User: I have a nanobody design against the flagellar brake protein YcgR from Thauera aminoaromatica. How does it sit on its target?

Target: MAELSTPSPASPAPLDGGRGDELEKFTLRGARQILQLLQDLITHRGLITAHTGGGHSFMTAVLKVDEERGRVVLDPSPDPQANRRALAAPRLTCVTQLDGIRIQFPLVGLGEGQDKGRPALFAPLPAEMLRLQRREFYRLQVPLAHELSCLLKAEDLARKPVEVSARVIDIGAGGVAVVVPTGAAEFVIGGTLPACRLALPDGEPIELDLEVRNLNRQTQRNGTEQLRVGLRFAALPRAADTRIQRYIFKTERALNAKARGGL

Starting nanobody: QVQLVESGGGMVQPGGSLRLSCAASGFTFRTYAMSWVRRAPGKGPEWVSKISSLGGSRDYADSVKGRFTISRDNAKNTLYLQMNSLKPEDTALYYCARDLDLYDGGKFDIWGQGTQVTVSS

This is the structural model for those sequences.
């Protein structure tokens, strides 16, 4: 089995808050479950990226759970500016990944002080923790050579039906992100695009309904404007899910083999 | 394999300074708290100092507070002990130790071979 355990120095971004209803089934809210998961982080020495807002974050760890006071004790940053940002933030969004499981939880009411004469940061126990398997959060960046596309059944500015062939830039269990030329169609966040077709290399295109989740305008190096459209799979059939997971798995293996041996 | 290798010991006069280093290999250094422990002639091990995995929390035995400074460079997988104002009672074999307990300390599973510090005129 190939080891993919190269440490990632880049901070994983928090999951988009617009996915709240999708993530509810992965959210732990029981006090005992939360305490056990925090203890698992301590036991497995999980490193945590704490996001303070404004694109800032710092590395920390749960050092201890103080059950008597209902608090977690965090390792302060050796950078005093990071600590000041953390203390000023209305909440921290903590993200970690342990043995392929993504864990995300908020901390509010962060304070500083000493515990047993040692500097520490502390916060009340989180009221909830997200716990996700890799397939539930992972997004494969689609290689350009694959030219993966999705035919979108959308509307133009005049509300007339239009079909747009969009290049897929990333794909995961829950959806895709695509790019289209600016103005190729009108997209509305929350809108549904029925009967779209996702072209995978291993068979006939998959027919599926997509929901628009986000829109981001991008300018390419040559000045060309394009629109990045984040699309959620609606009611994905099991057979389609299996084909998508197979594509992700095979592509990831091929990319990893290329990185090691130049295949 | 997991390995800790201390260096930087030597002979020094009272009031002098030394800087100890400990090179770590074979494990993910930045996820472990680390300690310095010393063994003086004829005595058992004495805990000297501890540093948290990311370096934000540090602690010292009363006998060395104000004179010794623990630090770490996680990019270089190296632990340090700066020892100033050395006294004859600091004479000991100094070990770096991997501490399994992230906060309270005292659960050492891996030790280095030690480096000798001798403080005498």

Advisor: All structures and effects here come from computation, with nothing measured in the laboratory. Numbering runs sequentially along each chain.

In CDR1, the nanobody's Arg30, Thr31 and Tyr32 cover the target's Arg45 and Leu47. In CDR2, Leu54 rests against target Leu47, Met59 and Thr60, Ser52 hydrogen-bonds to target Asp75, and Asp59 forms a salt bridge with target Arg118. In CDR3, Leu102 meets target Ile42, while Tyr103 lies among target Leu63, Lys64, Asp115 and Arg118. This design is the first baseline.

User: What does p.Gly56His + p.Asp59Lys + p.Leu102Glu do?

Advisor: This candidate is expected to be a much weaker binder, so the baseline stays. It has no reliable pose, leaving only the old contacts to reason from. Histidine adds bulk where glycine skims target residues Asp75 to Pro78, lysine reverses the charge facing target Arg118, and glutamate replaces a hydrophobic partner of target Ile42. Any of these could contribute.

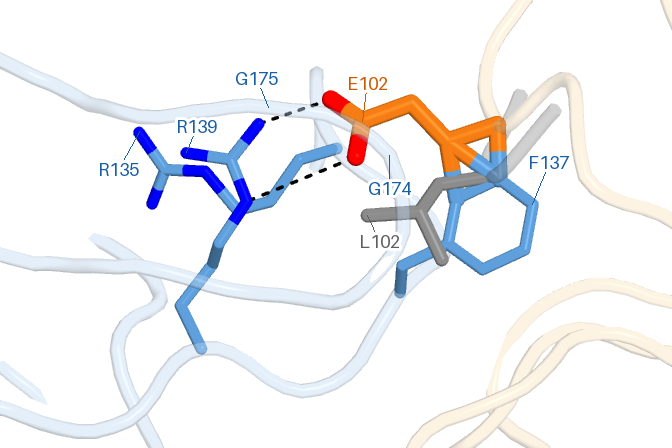
The p.Leu102Glu site, with the old binder overlaid on the new pose, shows the old side chain in gray, the new in orange, and target residues including Arg135, Phe137 and Arg139 in blue. In every panel, a dashed line is a polar contact in that particular model; only those that persist from model to model count as bonds in the text.

User: And p.Tyr32Gln + p.Leu100Glu?

Advisor: A much weaker binder is expected, and neither mutation is kept. In the baseline, Tyr32 leans on target Arg45, and the backbone of CDR3's Leu100 hydrogen-bonds to that arginine. Replacing both side chains may unsettle this arrangement, but the new placement is too uncertain to tell.

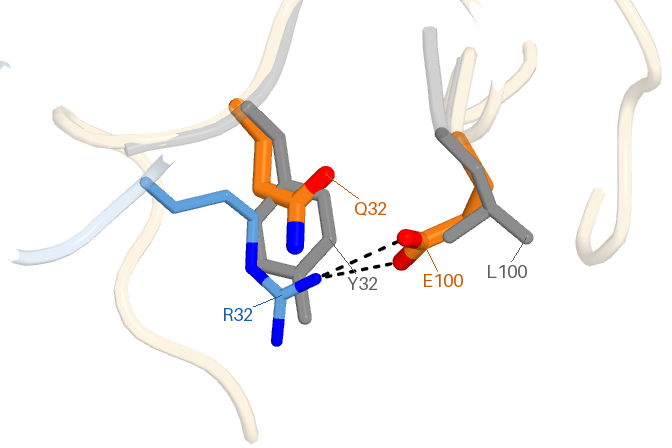
Mutations p.Tyr32Gln + p.Leu100Glu appear with target Arg32, the old binder overlaid on the new pose.

User: How about p.Lys50Tyr + p.Arg58Lys + p.Gly105Ser?

Advisor: It is expected to be a slightly stronger binder and becomes the baseline. None of the old residues touches the target consistently. Now Tyr50 in CDR2 lies against target Arg118, Lys58 grazes target Pro119, and Ser105 in CDR3 just reaches Arg118. An aromatic ring plausibly suits arginine better than another positive charge does, though the mutations cannot be credited separately.

Elsewhere, binder Ser57 gains packing against target Pro119 and a hydrogen bond to its backbone. Binder Leu102 leaves target Ile42, and Tyr103 stops hydrogen-bonding to target Asp115.

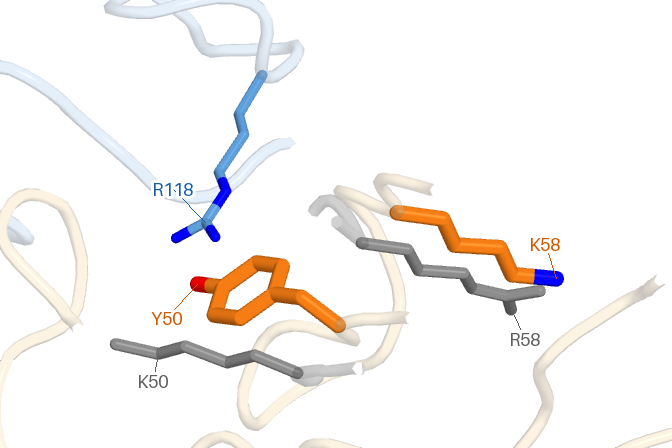
Mutations p.Lys50Tyr + p.Arg58Lys are shown with target Arg118.

User: What happens with p.Tyr50Lys + p.Gly55Ser + p.Lys58Arg?

Advisor: Expect a much weaker binder, with no dependable pose; the baseline holds. The ring against target Arg118 disappears, the lysine near target Pro119 changes, and serine replaces a glycine that brushes target Asp75 and Pro78. Since the starting design accommodates Lys50 and Arg58, crowding at binder position 55 is a possible factor.

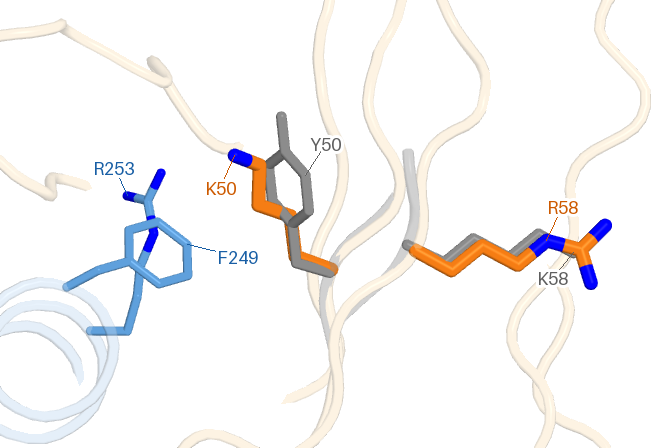
Mutations p.Tyr50Lys + p.Lys58Arg appear with target Phe249 and Arg253, the old binder superimposed on the new pose.

User: And p.Thr31Asn + p.Tyr50Lys + p.Lys58Arg?

Advisor: This too is expected to be a much weaker binder and is dropped. Alongside the same reversions, it replaces the CDR1 threonine that fits against target Arg45 and Leu47. Asparagine lacks threonine's methyl group and may fit less well, but no trustworthy pose confirms that.

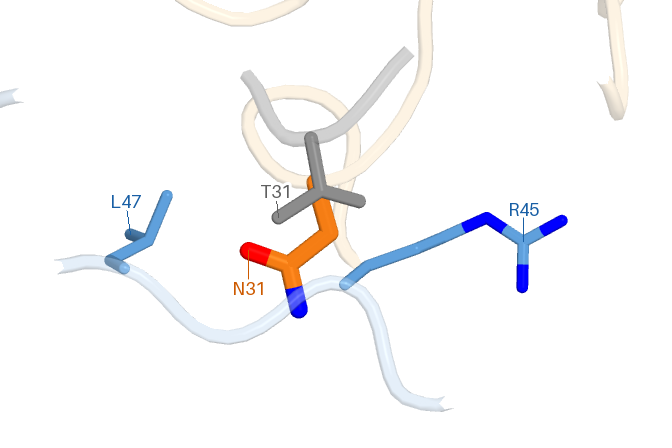
The p.Thr31Asn site is shown with target Arg45 and Leu47.

User: What about p.Lys58Arg + p.Leu102Glu?

Advisor: The expectation is a much weaker binder, so nothing carries forward. In the baseline, Lys58 only grazes target Pro119, while Leu102 sits against target Leu63. The new contacts are uncertain, but placing a charge on that hydrophobic surface is probably costly. Both candidates with Glu102 fare badly, although neither isolates it.

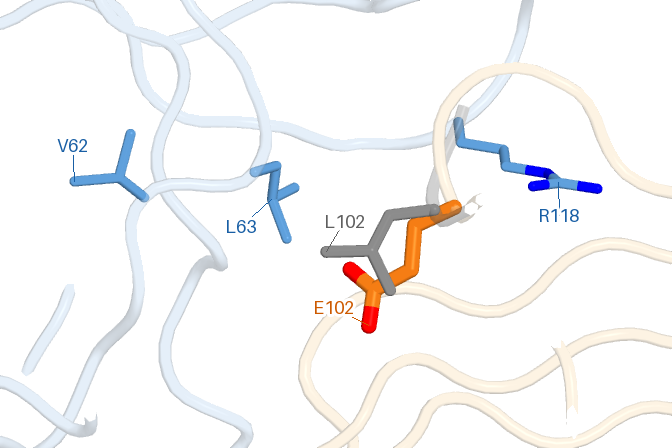
The p.Leu102Glu site is shown with target Val62, Leu63 and Arg118.

User: How does p.Tyr50Lys + p.Ser57Gly + p.Lys58Arg compare?

Advisor: It is expected to be a much weaker binder and is set aside. Besides losing the ring against target Arg118 and changing Lys58, it removes the serine that engages target Pro119. Glycine might also loosen CDR2, though without a settled pose this remains an inference.

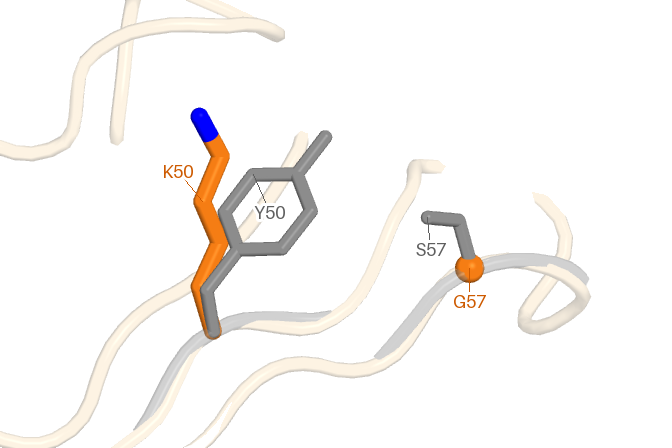
Mutations p.Tyr50Lys + p.Ser57Gly appear with the old binder overlaid on the new pose and no target residue near enough to draw.

User: And p.Gly55Asn + p.Lys58Arg?

Advisor: Again a much weaker binder is expected, leaving the baseline in place. Tyr50 remains, yet no convincing pose emerges. Binder Gly55, beside target Asp75 and Pro78, may need glycine's small size or backbone freedom. However, both substitutions there come with Arg58 replacing the lysine near target Pro119, so the blame cannot be divided.

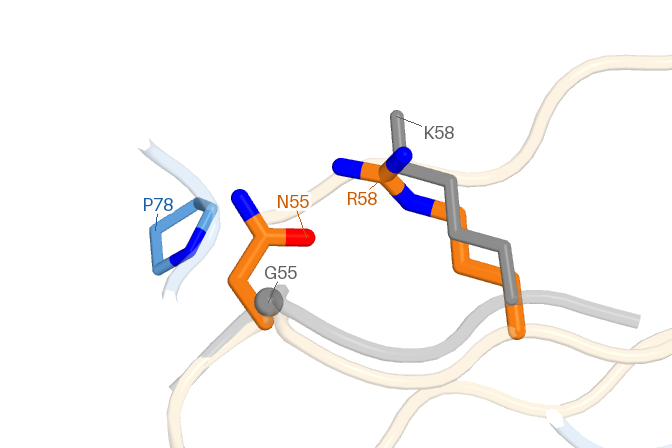
Mutations p.Gly55Asn + p.Lys58Arg are shown with target Pro78.

User: What does p.Tyr50Trp do?

Advisor: This candidate is expected to be a much stronger binder and becomes the baseline. Like tyrosine, tryptophan lies against target Arg118, but its larger ring probably offers better packing and cation–π attraction. Contacts also change elsewhere: binder Leu102 regains target Ile42, and the backbones of binder Thr31 and Tyr103 gain hydrogen bonds to target Arg45 and Arg118, respectively.

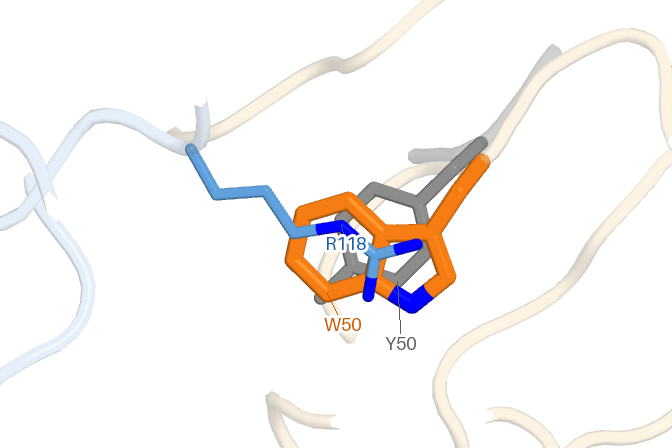
The p.Tyr50Trp site is shown with target Arg118.

User: And p.Gly56Leu?

Advisor: With leucine, the nanobody is expected to be a much weaker binder, so Gly56 stays. The glycine lightly touches the target loop from Asp75 to Pro78, whereas the mutant cannot be placed reliably. A bulky side chain probably crowds that loop or distorts CDR2, consistent with the earlier His56 candidate.

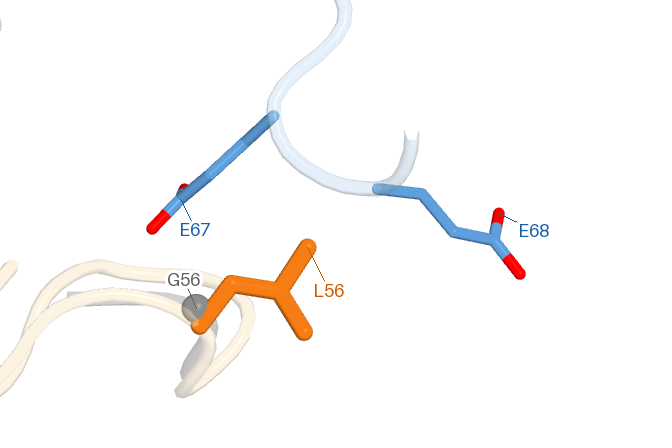
The p.Gly56Leu site appears with target Glu67 and Glu68, the old binder superimposed on the new pose.

User: What about p.Ser53Glu?

Advisor: It is expected to be a much weaker binder and is not kept. Ser53 in CDR2 just reaches target Asp75, so glutamate could bring negative charges together. Its own contacts are too uncertain to read.

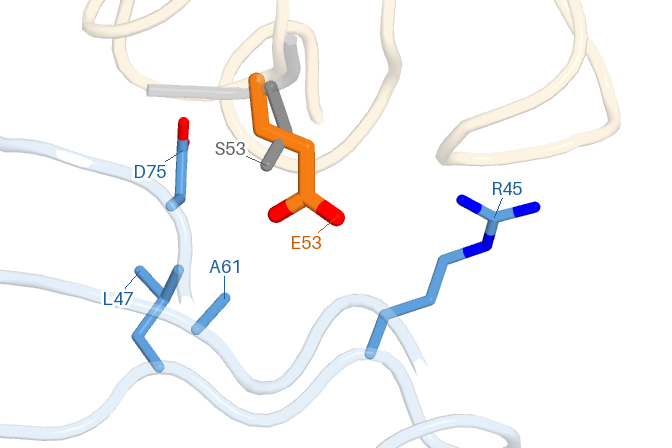
The p.Ser53Glu site is shown with target Arg45, Leu47, Ala61 and Asp75.

User: And p.Ser53Val?

Advisor: An about equally strong binder is expected, so Ser53 remains. Valine brushes target Ala61 and Leu63 as well as Asp75. Meanwhile, binder Leu54 loses its packing against target Leu47, as does binder Asp104 against target Lys64. These gains and losses may cancel.

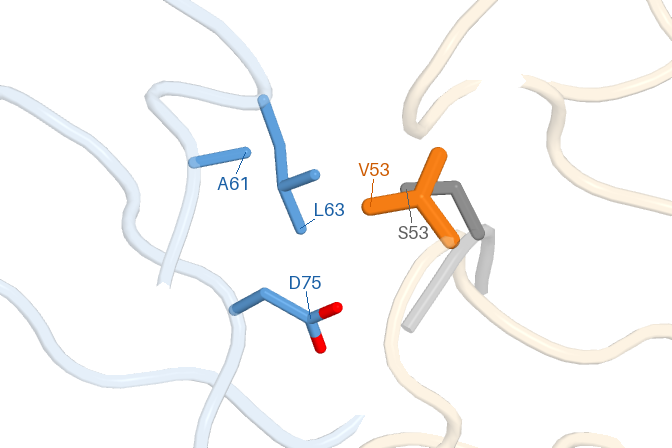
The p.Ser53Val site is shown with target Ala61, Leu63 and Asp75.

User: How does p.Ser53Pro fare?

Advisor: Proline is expected to make a slightly stronger binder, which becomes the baseline. Where serine only grazes target Asp75, proline nestles against target Leu63. Its compact nonpolar ring seems to suit that surface and may also steady CDR2.

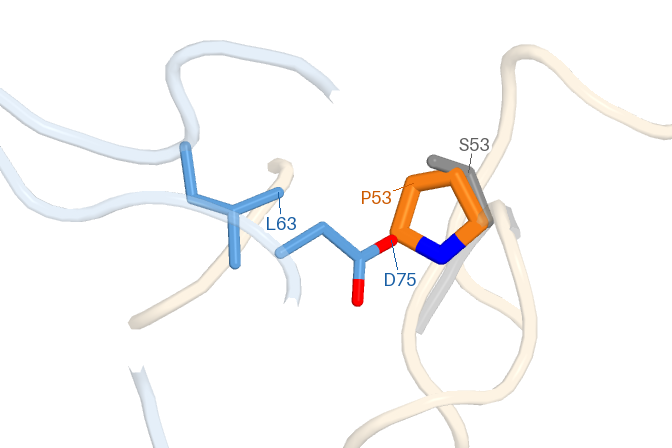
The p.Ser53Pro site is shown with target Leu63 and Asp75.

User: And p.Pro53Lys?

Advisor: That is expected to be a much weaker binder, so Pro53 stays. Packing against target Leu63 gives way to a positive charge near target Arg45, and the pose shifts, plausibly through repulsion. Binder Leu54 leaves target Leu47, Leu100 loses its backbone hydrogen bond to target Arg45, and Leu102 moves from target Leu63 to Arg45. A new salt bridge from binder Asp101 to target Arg118 and a hydrogen bond from binder Tyr103 to target Gln39 apparently do not compensate.

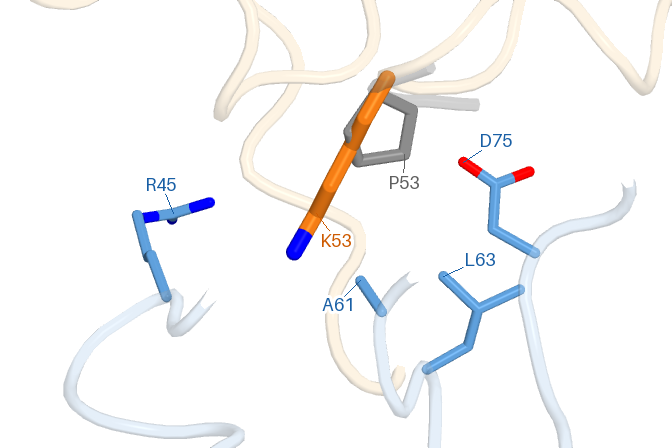
The p.Pro53Lys site is shown with target Arg45, Ala61, Leu63 and Asp75.

User: Which candidate ranks highest overall?

Advisor: The one carrying p.Lys50Trp + p.Ser53Pro + p.Arg58Lys + p.Gly105Ser. It is expected to be a much stronger binder than the starting design, and its interface is predicted with confidence.

Its sequence: QVQLVESGGGMVQPGGSLRLSCAASGFTFRTYAMSWVRRAPGKGPEWVSWISPLGGSKDYADSVKGRFTISRDNAKNTLYLQMNSLKPEDTALYYCARDLDLYDSGKFDIWGQGTQVTVSS

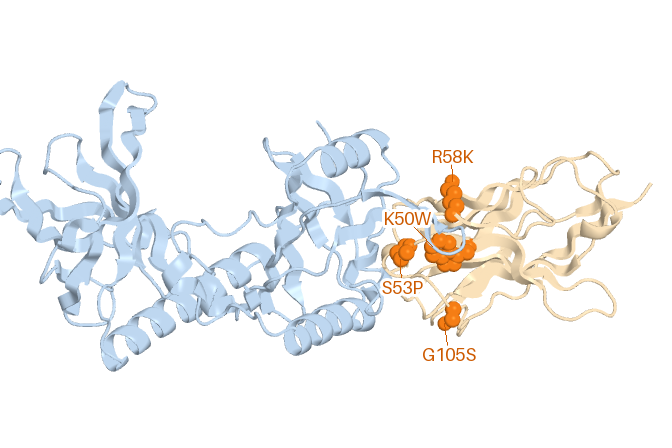
The whole complex shows the target in pale blue and the nanobody in pale orange, with side chains that differ from the start as orange spheres.

User: What does this target want from a binder?

Advisor: The predictions favor a large aromatic side chain at binder position 50 against target Arg118, with Asp59 supplying the opposite charge. At position 53 they favor a compact, uncharged residue, with proline slightly ahead.

The modelled interface also rests on binder Thr31 and Tyr32 at target Arg45, small hydrogen-bonding serines at 52 and 57, and hydrophobic Leu54, Leu102 and Tyr103 across target Leu47, Ile42 and Leu63. None of these is tested alone.

The predictions argue against either charge at binder position 53, near both target Asp75 and Arg45, and against bulk at 56. More tentatively, because the evidence comes from combined mutations, they favor keeping Gly55 and Lys58 and avoiding glutamate at 100 and 102.